Client: The target is a bacterial ChrR-like cupin domain-containing protein: MRNGPATIVDQLRSLELQEPGAAAAAVYDQPIALRLLYEDPASGEEHYLVRYPAGVRGRVHRHTAAHTIVVLEGRLDANGQVIGPGAYAHFPAGEPMQHQATAQGPCLFVLLFHGPFDVEVLGEQSGGC

The starting design is a 63-residue minibinder: MTKEEIEKEMEKIIEKLLEENGKLTQEVLQEMFEEFDKIQEKYPELKDEVQFMKYYLKVRFAQ

Folding the sequences together gives this model.
């Protein structure tokens, strides 16, 4: 069976998000909240609703799977471009990923990874992330 | 094993590996996931708690 049942969320903004326990908060100074919306292990699709607190800063990390962002509330700095509610942004595989909230307020967005999480180390300089 | 206890066990693993390696890299993240998998095998009734931590670290690391 190649297709499972549809996944439907009528009101994304009404979903409760989960925050990490104390460990993740201690490891990262700026915890985020998230909720898994959908996953398919065969394709590597993983879809999340994410809330960044105001001023959360991203780090430039490794390449990741192609991903898509839809902003629902607030503003997101997506790879140097600030986008607001209603924005859609797609990033092909192989690009560095750095997304952060602005200082003005929290940001709520949908994050769609379109393939497996990339576990390869990217060059010697990426070891800093 | 309770939800709080398994979260504390995973916290200890995260702290230990970050202290040993100095930073979070792809290799360190992979090692954390291997240790989390051992915990999940021992306590399969708490699979949701372990899986959430893995999702969280993936999103946080990929930011």
């Amino acid at each position: 069976m190649r297709n499972g049942p549809a996944t439907i969320v009528d009101q994304l903004r009404s979903l409760e998000l989960q925050e990490p326990g104390a460990a993740a908060a201690a490891v990262y100074d700026q915890p985020i909240a998230l909720r898994l919306l959908y996953e398919d292990p065969a394709s590597g699709e993983e879809h999340y609703l994410v809330r960044y607190p105001a001023g959360v800063r991203g780090r430039v990390h490794r390449h990741t799977a192609a991903h898509t962002i839809v902003v629902l509330e607030g503003r997101l700095d997506a790879n140097g471009q600030v986008i607001g509610p209603g924005a859609y942004a797609h990033f092909p595989a192989g690009e560095p990923m750095q997304h952060q909230a602005t200082a003005q307020g929290p940001c709520l967005f949908v994050l769609l990874f379109h393939g497996p999480f990339d576990v390869e180390v990217l060059g010697e300089q990426s070891g800093g992330c | 094993m309770t939800k709080e206890e398994i979260e504390k066990e995973m916290e200890k693993i995260i702290e230990k590996l970050l202290e040993e390696n100095g930073k979070l890299t792809q290799e360190v993240l992979q090692e954390m996931f291997e240790e989390f998998d051992k915990i999940q095998e021992k306590y399969p009734e708490l699979k949701d708690e372990v899986q959430f931590m893995k999702y969280y670290l993936k999103v946080r690391f990929a930011q």

How does it sit?

Consultant: All structures and binding effects here are computed, not measured. The binder's third helix supplies most of the interface. Its Phe52, Tyr55, Tyr56 and Val59 cover a largely hydrophobic surface around target Leu34, while its Lys58 pairs with target Glu46. The first helix meets target Ala22, Ala23 and Val27, and the second reaches target Phe117. Each variant mutates the best binder so far, the parent sequence, and only an improvement carries forward.

Client: Does mutating lysine 23 to glutamate and tyrosine 56 to phenylalanine sacrifice binding strength?

Consultant: No, predicted strength is about preserved, and the parent sequence stays. Binder Phe56 lacks the hydroxyl for a hydrogen bond to target Ile32's backbone, but still lies against Pro20, Ile32 and Leu34, which may suffice. Binder position 23 makes no lasting contact either way.

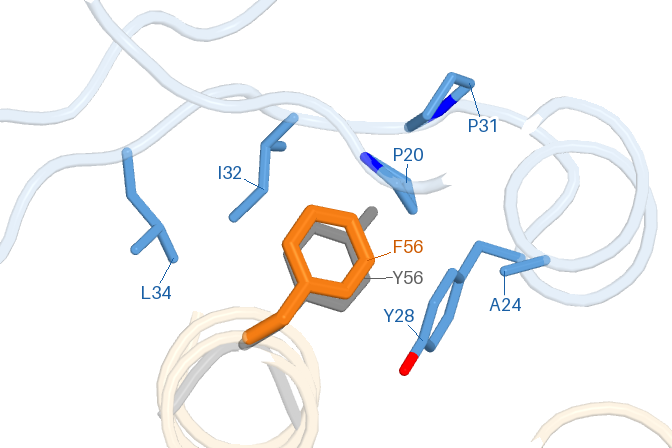
Tyrosine 56 (gray) to phenylalanine (orange), with target Pro20, Ile32 and Leu34 (blue). These views use one predicted model apiece and draw its polar contacts as dashes; the text goes by what most predictions agree on, which may be fewer bonds.

Client: Do leucine 18 to valine, isoleucine 39 to leucine and glutamine 63 to phenylalanine compromise binding?

Consultant: No, they are a predicted improvement, and all carry forward. Binder Gln63 only skims the surface, whereas Phe63 nestles among target Tyr52, Ile69, His99, Phe109 and Leu111. Filling this largely hydrophobic pocket probably helps most, since binder Val18 loosens its contact with target Val27 and position 39 stays off the interface.

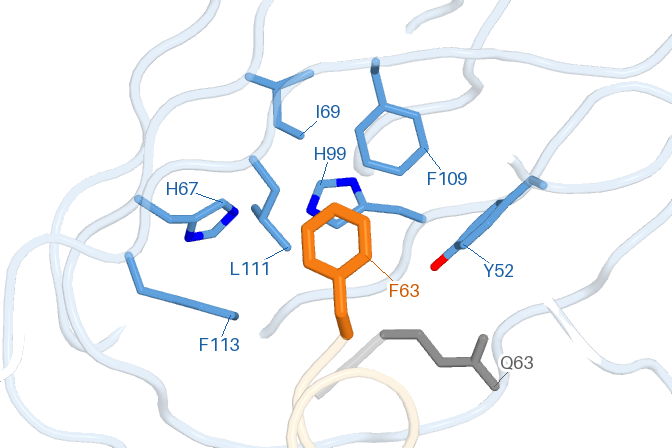
Glutamine 63 to phenylalanine, with target Tyr52, His99 and Phe109.

Client: Should glutamate 7 to serine, phenylalanine 52 to leucine and phenylalanine 61 to aspartate be considered a gain-of-binding variant?

Consultant: No, it loses predicted binding, and cannot be placed reliably. In the parent sequence, Phe52 rests on target Pro20 and Leu34, and Phe61 on target Phe117 and Val119. Losing those rings is a plausible cause.

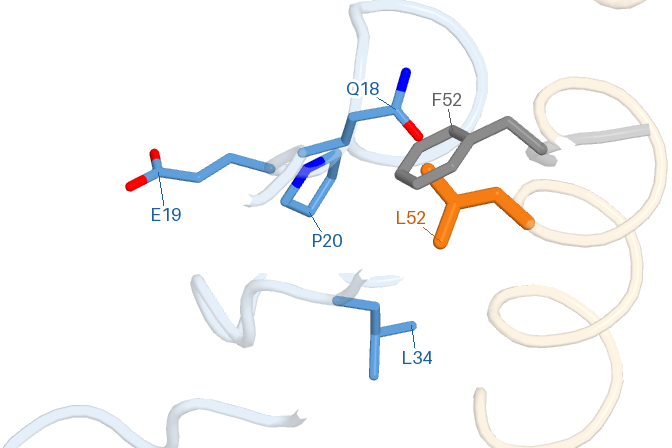
Phenylalanine 52 to leucine, with target Pro20 and Leu34.

Client: Do glutamate 7 to aspartate and alanine 62 to serine sacrifice strength?

Consultant: No, predicted strength improves greatly, and both are kept. Where binder Glu7 hardly engages, Asp7 hydrogen-bonds to the backbone of target Ala22 and Ala23, plausibly capping the start of that helix. Binder position 62 keeps target Phe113 but gives up Phe117. Neither mutation's share is isolated.

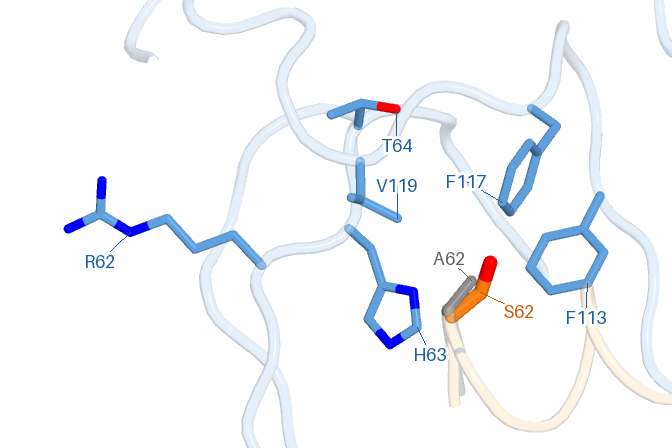
Alanine 62 to serine, with target Phe113 and Phe117.

Client: Do arginine 60 to methionine and phenylalanine 63 to leucine compromise binding relative to this parent sequence?

Consultant: Yes, the prediction is that they compromise it severely. Binder Met60 still touches target Tyr28 and Ile32, but cannot replace arginine's hydrogen bond to the Gln30 backbone. Binder Leu63 retains most pocket contacts, so that missing bond may matter more.

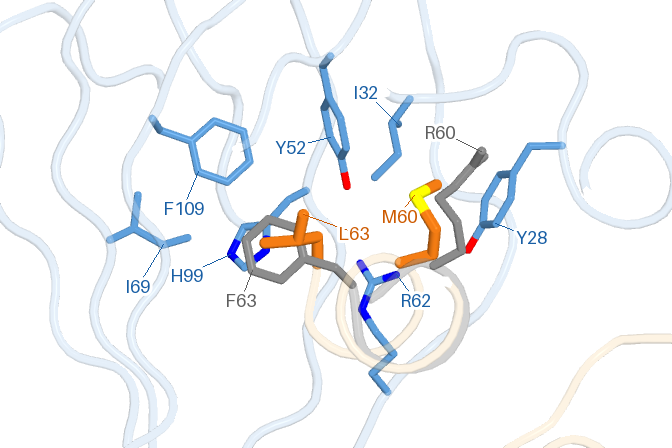
Arginine 60 to methionine and phenylalanine 63 to leucine, with target Tyr28, Ile32 and Tyr52.

Client: Do glutamine 26 to tyrosine, arginine 60 to methionine and phenylalanine 63 to leucine make a gain-of-binding variant?

Consultant: No, modelled binding falls sharply. Binder positions 26 and 60 lose their hydrogen bonds to the target backbone at Val119 and Gln30. Here binder Leu63 also leaves most of the pocket, lying against target Tyr52 and Val56.

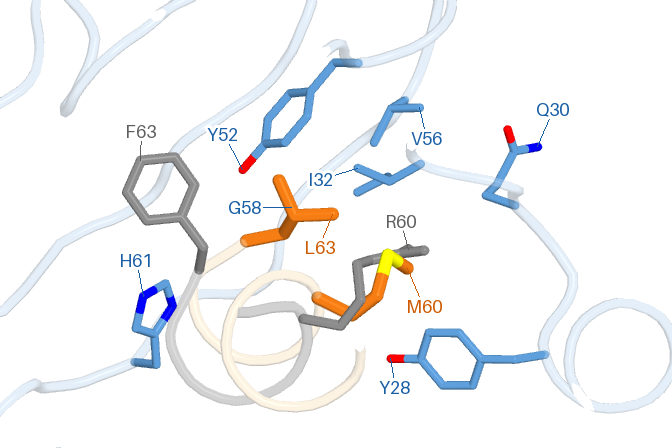
Arginine 60 to methionine and phenylalanine 63 to leucine, with target Gln30, Tyr52 and Val56.

Client: Do leucine 29 to histidine, tyrosine 55 to leucine and lysine 58 to arginine sacrifice strength?

Consultant: Yes, much predicted strength is sacrificed. Binder position 29 lets go of target Phe117, and position 55 loses its hydrogen bond to target Glu39. Binder Arg58 preserves the salt bridge to target Glu46, making the other two likelier causes.

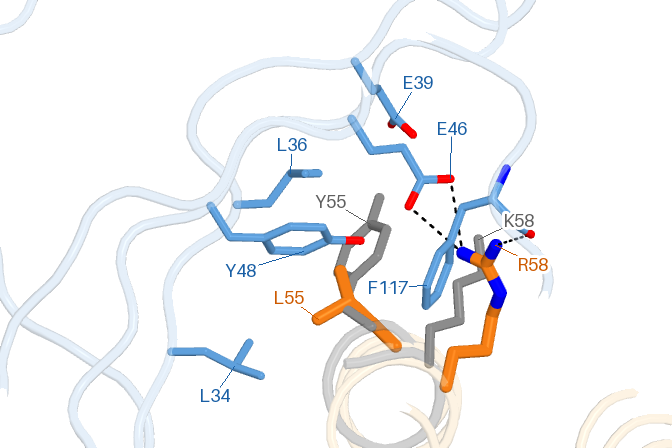
Tyrosine 55 to leucine and lysine 58 to arginine, with target Glu39 and Glu46.

Client: Do tyrosine 55 to phenylalanine and serine 62 to valine compromise binding?

Consultant: Yes, they are predicted to. Binder Phe55 stays on target Leu36 and Tyr48 but has no hydroxyl for Glu39. Binder Val62 adds contact with target Phe117, while the binder's Asp7 slips from target Ala23. The lost hydrogen bonds may outweigh the extra packing.

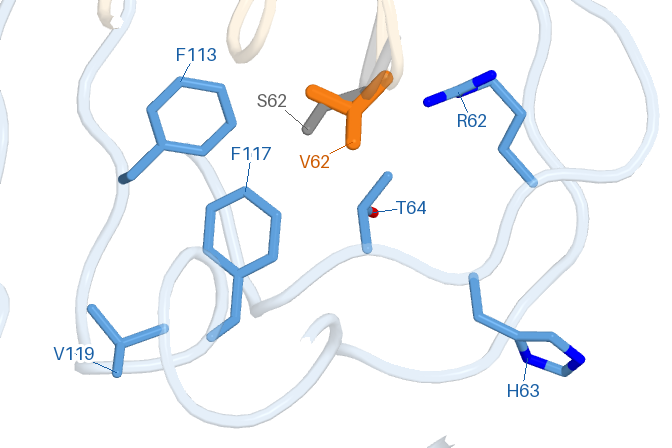
Serine 62 to valine, with target Phe113 and Phe117.

Client: Is tyrosine 56 to isoleucine with phenylalanine 61 to asparagine a gain-of-binding variant?

Consultant: No, it loses predicted binding heavily, and the binder shifts. Its Ile56 misses target Pro20, Ala24 and the backbone bond to Ile32, while its Asn61 abandons target Phe117 and Val119. Smaller side chains apparently cannot span what the rings cover.

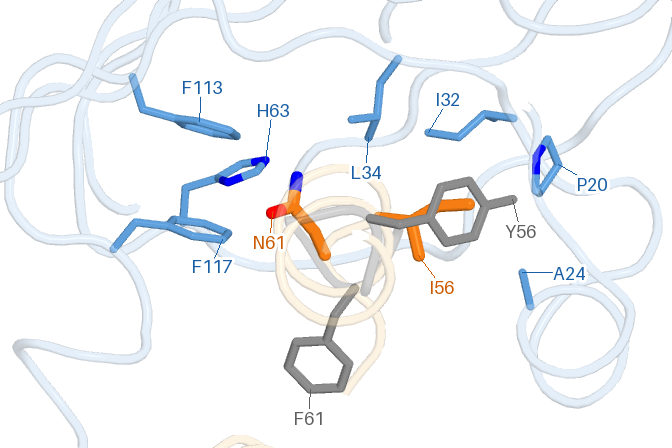
Tyrosine 56 to isoleucine and phenylalanine 61 to asparagine, with target Pro20, Ile32 and Phe117.

Client: Do methionine 10 to glutamine and phenylalanine 52 to serine sacrifice strength?

Consultant: Yes, computed strength drops steeply, with no dependable placement. Binder Met10 only grazes target Ala23, so the likelier cause is small, polar serine replacing the ring that covers target Gln18, Glu19, Pro20 and Leu34.

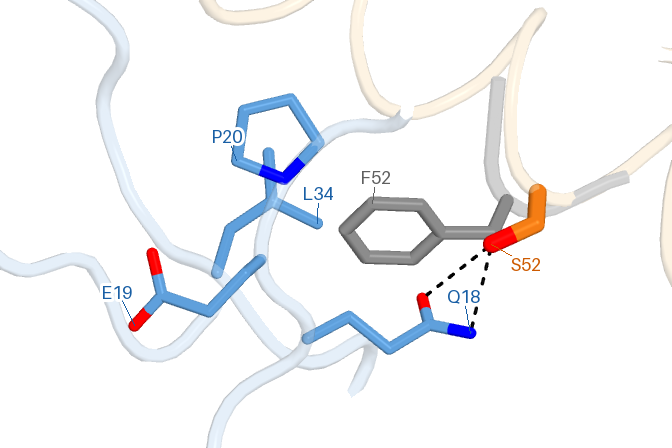
Phenylalanine 52 to serine, with target Gln18, Glu19, Pro20 and Leu34.

Client: Do glutamate 27 to glutamine, phenylalanine 61 to serine and phenylalanine 63 to tryptophan compromise binding?

Consultant: Yes, predicted binding is badly compromised. Binder Trp63 still occupies the pocket, and position 27 has no stable partner. Suspicion falls on binder Ser61, which merely brushes target Phe117 and Val119, although the binder's Asp7 also loses its hydrogen bonds.

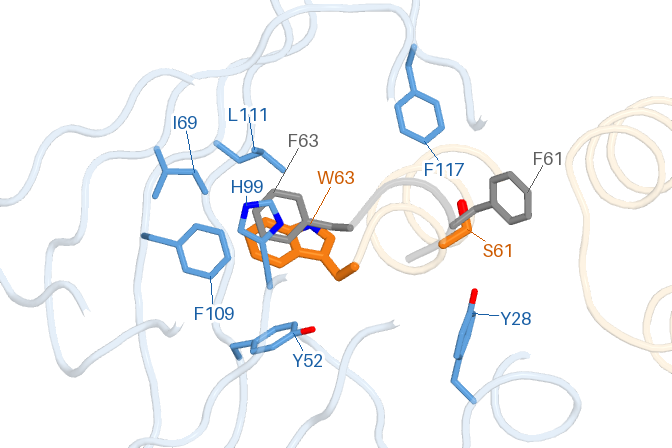
Phenylalanine 61 to serine and phenylalanine 63 to tryptophan, with target Tyr52, Phe109 and Phe117.

Client: Should methionine 10 to leucine, tyrosine 55 to arginine and phenylalanine 63 to histidine count as a gain?

Consultant: No, the variant is expected to lose binding. Binder Arg55 forms a salt bridge with target Glu39, but the binder's more polar His63 misses target Ile69 and Phe109, perhaps costing more. Binder position 10 remains peripheral.

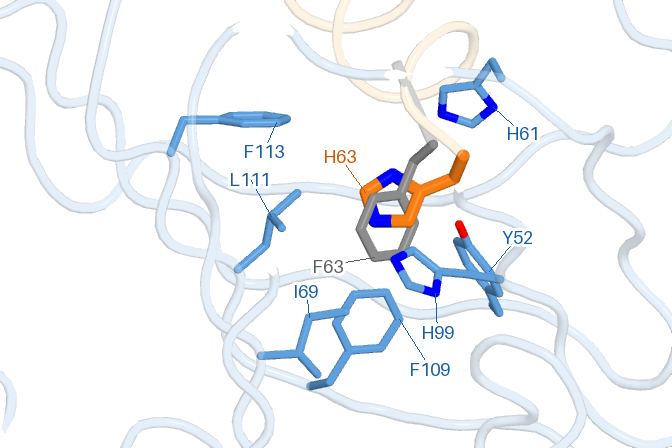
Phenylalanine 63 to histidine, with target Tyr52, Ile69 and Phe109.

Client: Do glutamine 26 to histidine, glutamine 30 to methionine and glutamine 40 to alanine sacrifice strength?

Consultant: No, predicted strength improves, and all three join the parent sequence. Binder Met30 adds a hydrophobic contact with target Phe117, a plausible source of the gain. Binder His26 stays against target Phe117 and Asp118 without glutamine's bond to Val119. Binder position 40 remains off the interface.

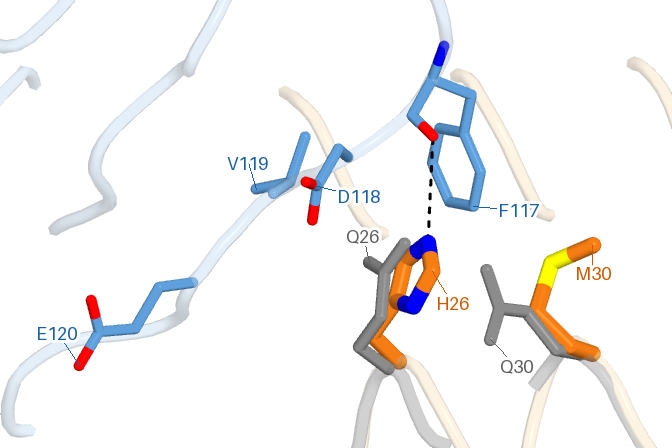
Glutamine 26 to histidine and glutamine 30 to methionine, with target Phe117 and Asp118.

Client: Do arginine 60 to methionine and phenylalanine 63 to glutamine compromise binding?

Consultant: Yes, modelled binding suffers greatly. Binder position 60 again loses its bond to target Gln30, and of the pocket residues, binder Gln63 retains only target Tyr52. Both changes probably contribute.

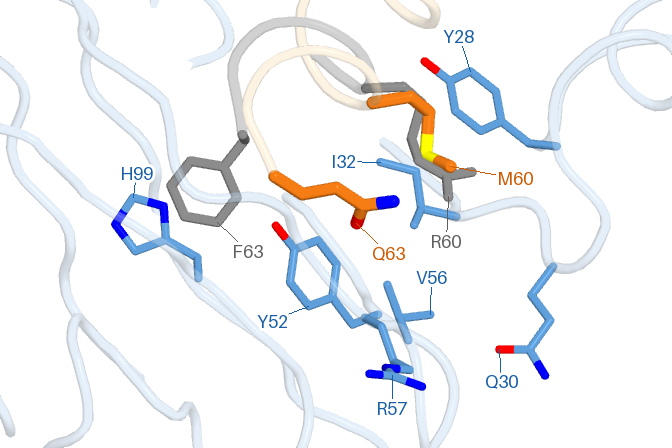
Arginine 60 to methionine and phenylalanine 63 to glutamine, with target Gln30 and Tyr52.

Client: Is aspartate 7 to glutamine with phenylalanine 63 to leucine a gain-of-binding variant?

Consultant: Yes, it gains predicted binding, and both carry forward. Binder Gln7 keeps the bonds to target Ala22 and Ala23. Binder Leu63 touches less of the pocket than phenylalanine but adds a backbone-to-backbone hydrogen bond with target His99. The contacts do not clearly explain the gain. Still, leucine is tolerated, which suggests binder Met60 is the liability in their earlier pairings.

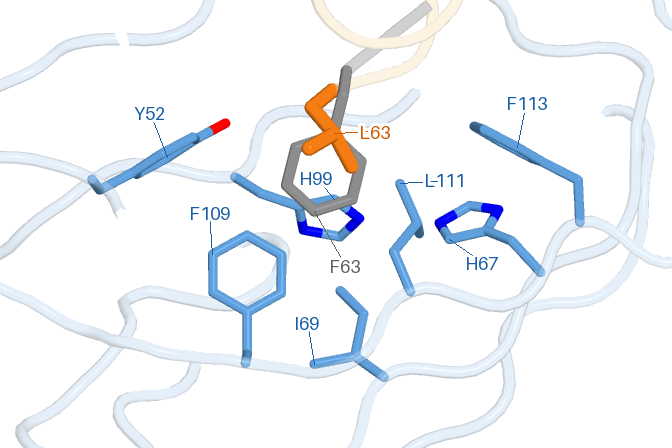
Phenylalanine 63 to leucine, with target Tyr52, His99 and Leu111.

Client: Do glutamine 7 to leucine, phenylalanine 52 to asparagine and leucine 63 to glutamine sacrifice strength?

Consultant: Yes, a great deal of predicted strength is lost. Binder Leu7's side chain cannot hydrogen-bond to the target helix, and Asn52 only skims target Gln18. Binder Gln63 bonds to target Tyr52 and His99 but leaves Phe109 and Leu111. Three anchors seem to weaken together.

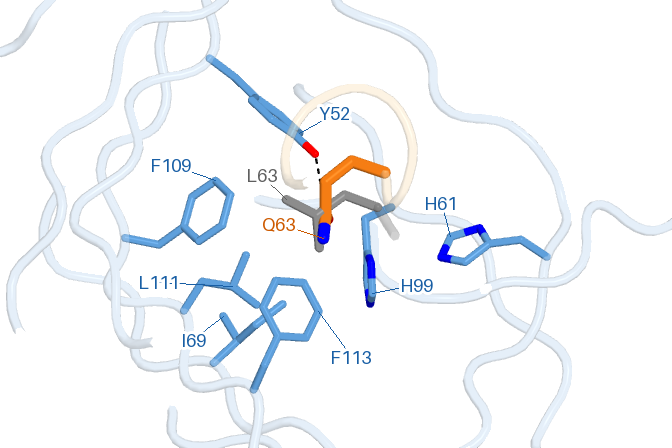
Leucine 63 to glutamine, with target Tyr52, His99 and Phe109.

Client: Do glutamate 11 to lysine, leucine 57 to tyrosine and phenylalanine 61 to leucine compromise binding?

Consultant: Yes, predicted binding is far weaker, and the binder moves. Its position 11 trades target Ala23 for Val27, position 57 stays on target Tyr28, and position 61 loses target Phe117 and the backbone bond to Tyr28. Hydrophobicity alone may not replace the ring at 61.

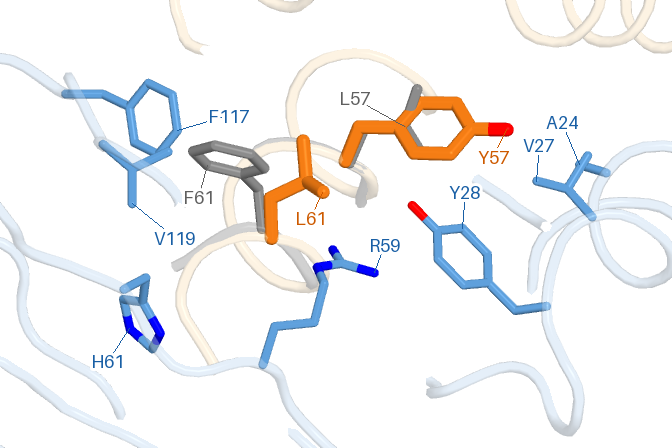
Leucine 57 to tyrosine and phenylalanine 61 to leucine, with target Tyr28 and Phe117.

Client: Which design is best overall?

Consultant: The variant that introduces Gln7 and Leu63 together has a confidently modelled interface and far better predicted binding than the start: MTKEEIQKEMEKIIEKLVEENGKLTHEVLMEMFEEFDKLAEKYPELKDEVQFMKYYLKVRFSL

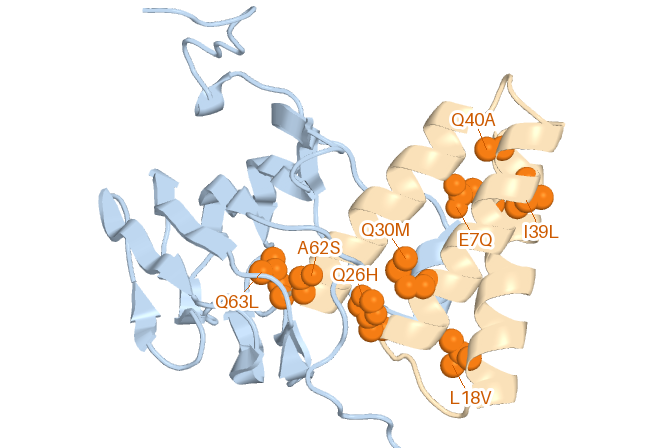
The final complex, with the target pale blue, the binder pale orange and side chains differing from the start as orange spheres.

Client: What does this target want from a binder?

Consultant: Mutations come in groups, so individual roles are inferences. The predictions favor aromatic rings at binder positions 52 and 56, over target Pro20 and Leu34, and at 61, against target Phe117. Binder Leu29 and Met30 add hydrophobic packing on that same target ring. At binder position 63, they favor leucine or phenylalanine for the pocket.

Around this core, they favor specific polar partners: binder Gln7 or Asp7 for the target's Ala22 and Ala23 backbone, Tyr55 for target Glu39, a positive charge at 58 for target Glu46, and Arg60 for the target's Gln30 backbone. They disfavor shrinking the rings, putting polar side chains in the pocket, and replacing those polar partners with purely hydrophobic residues.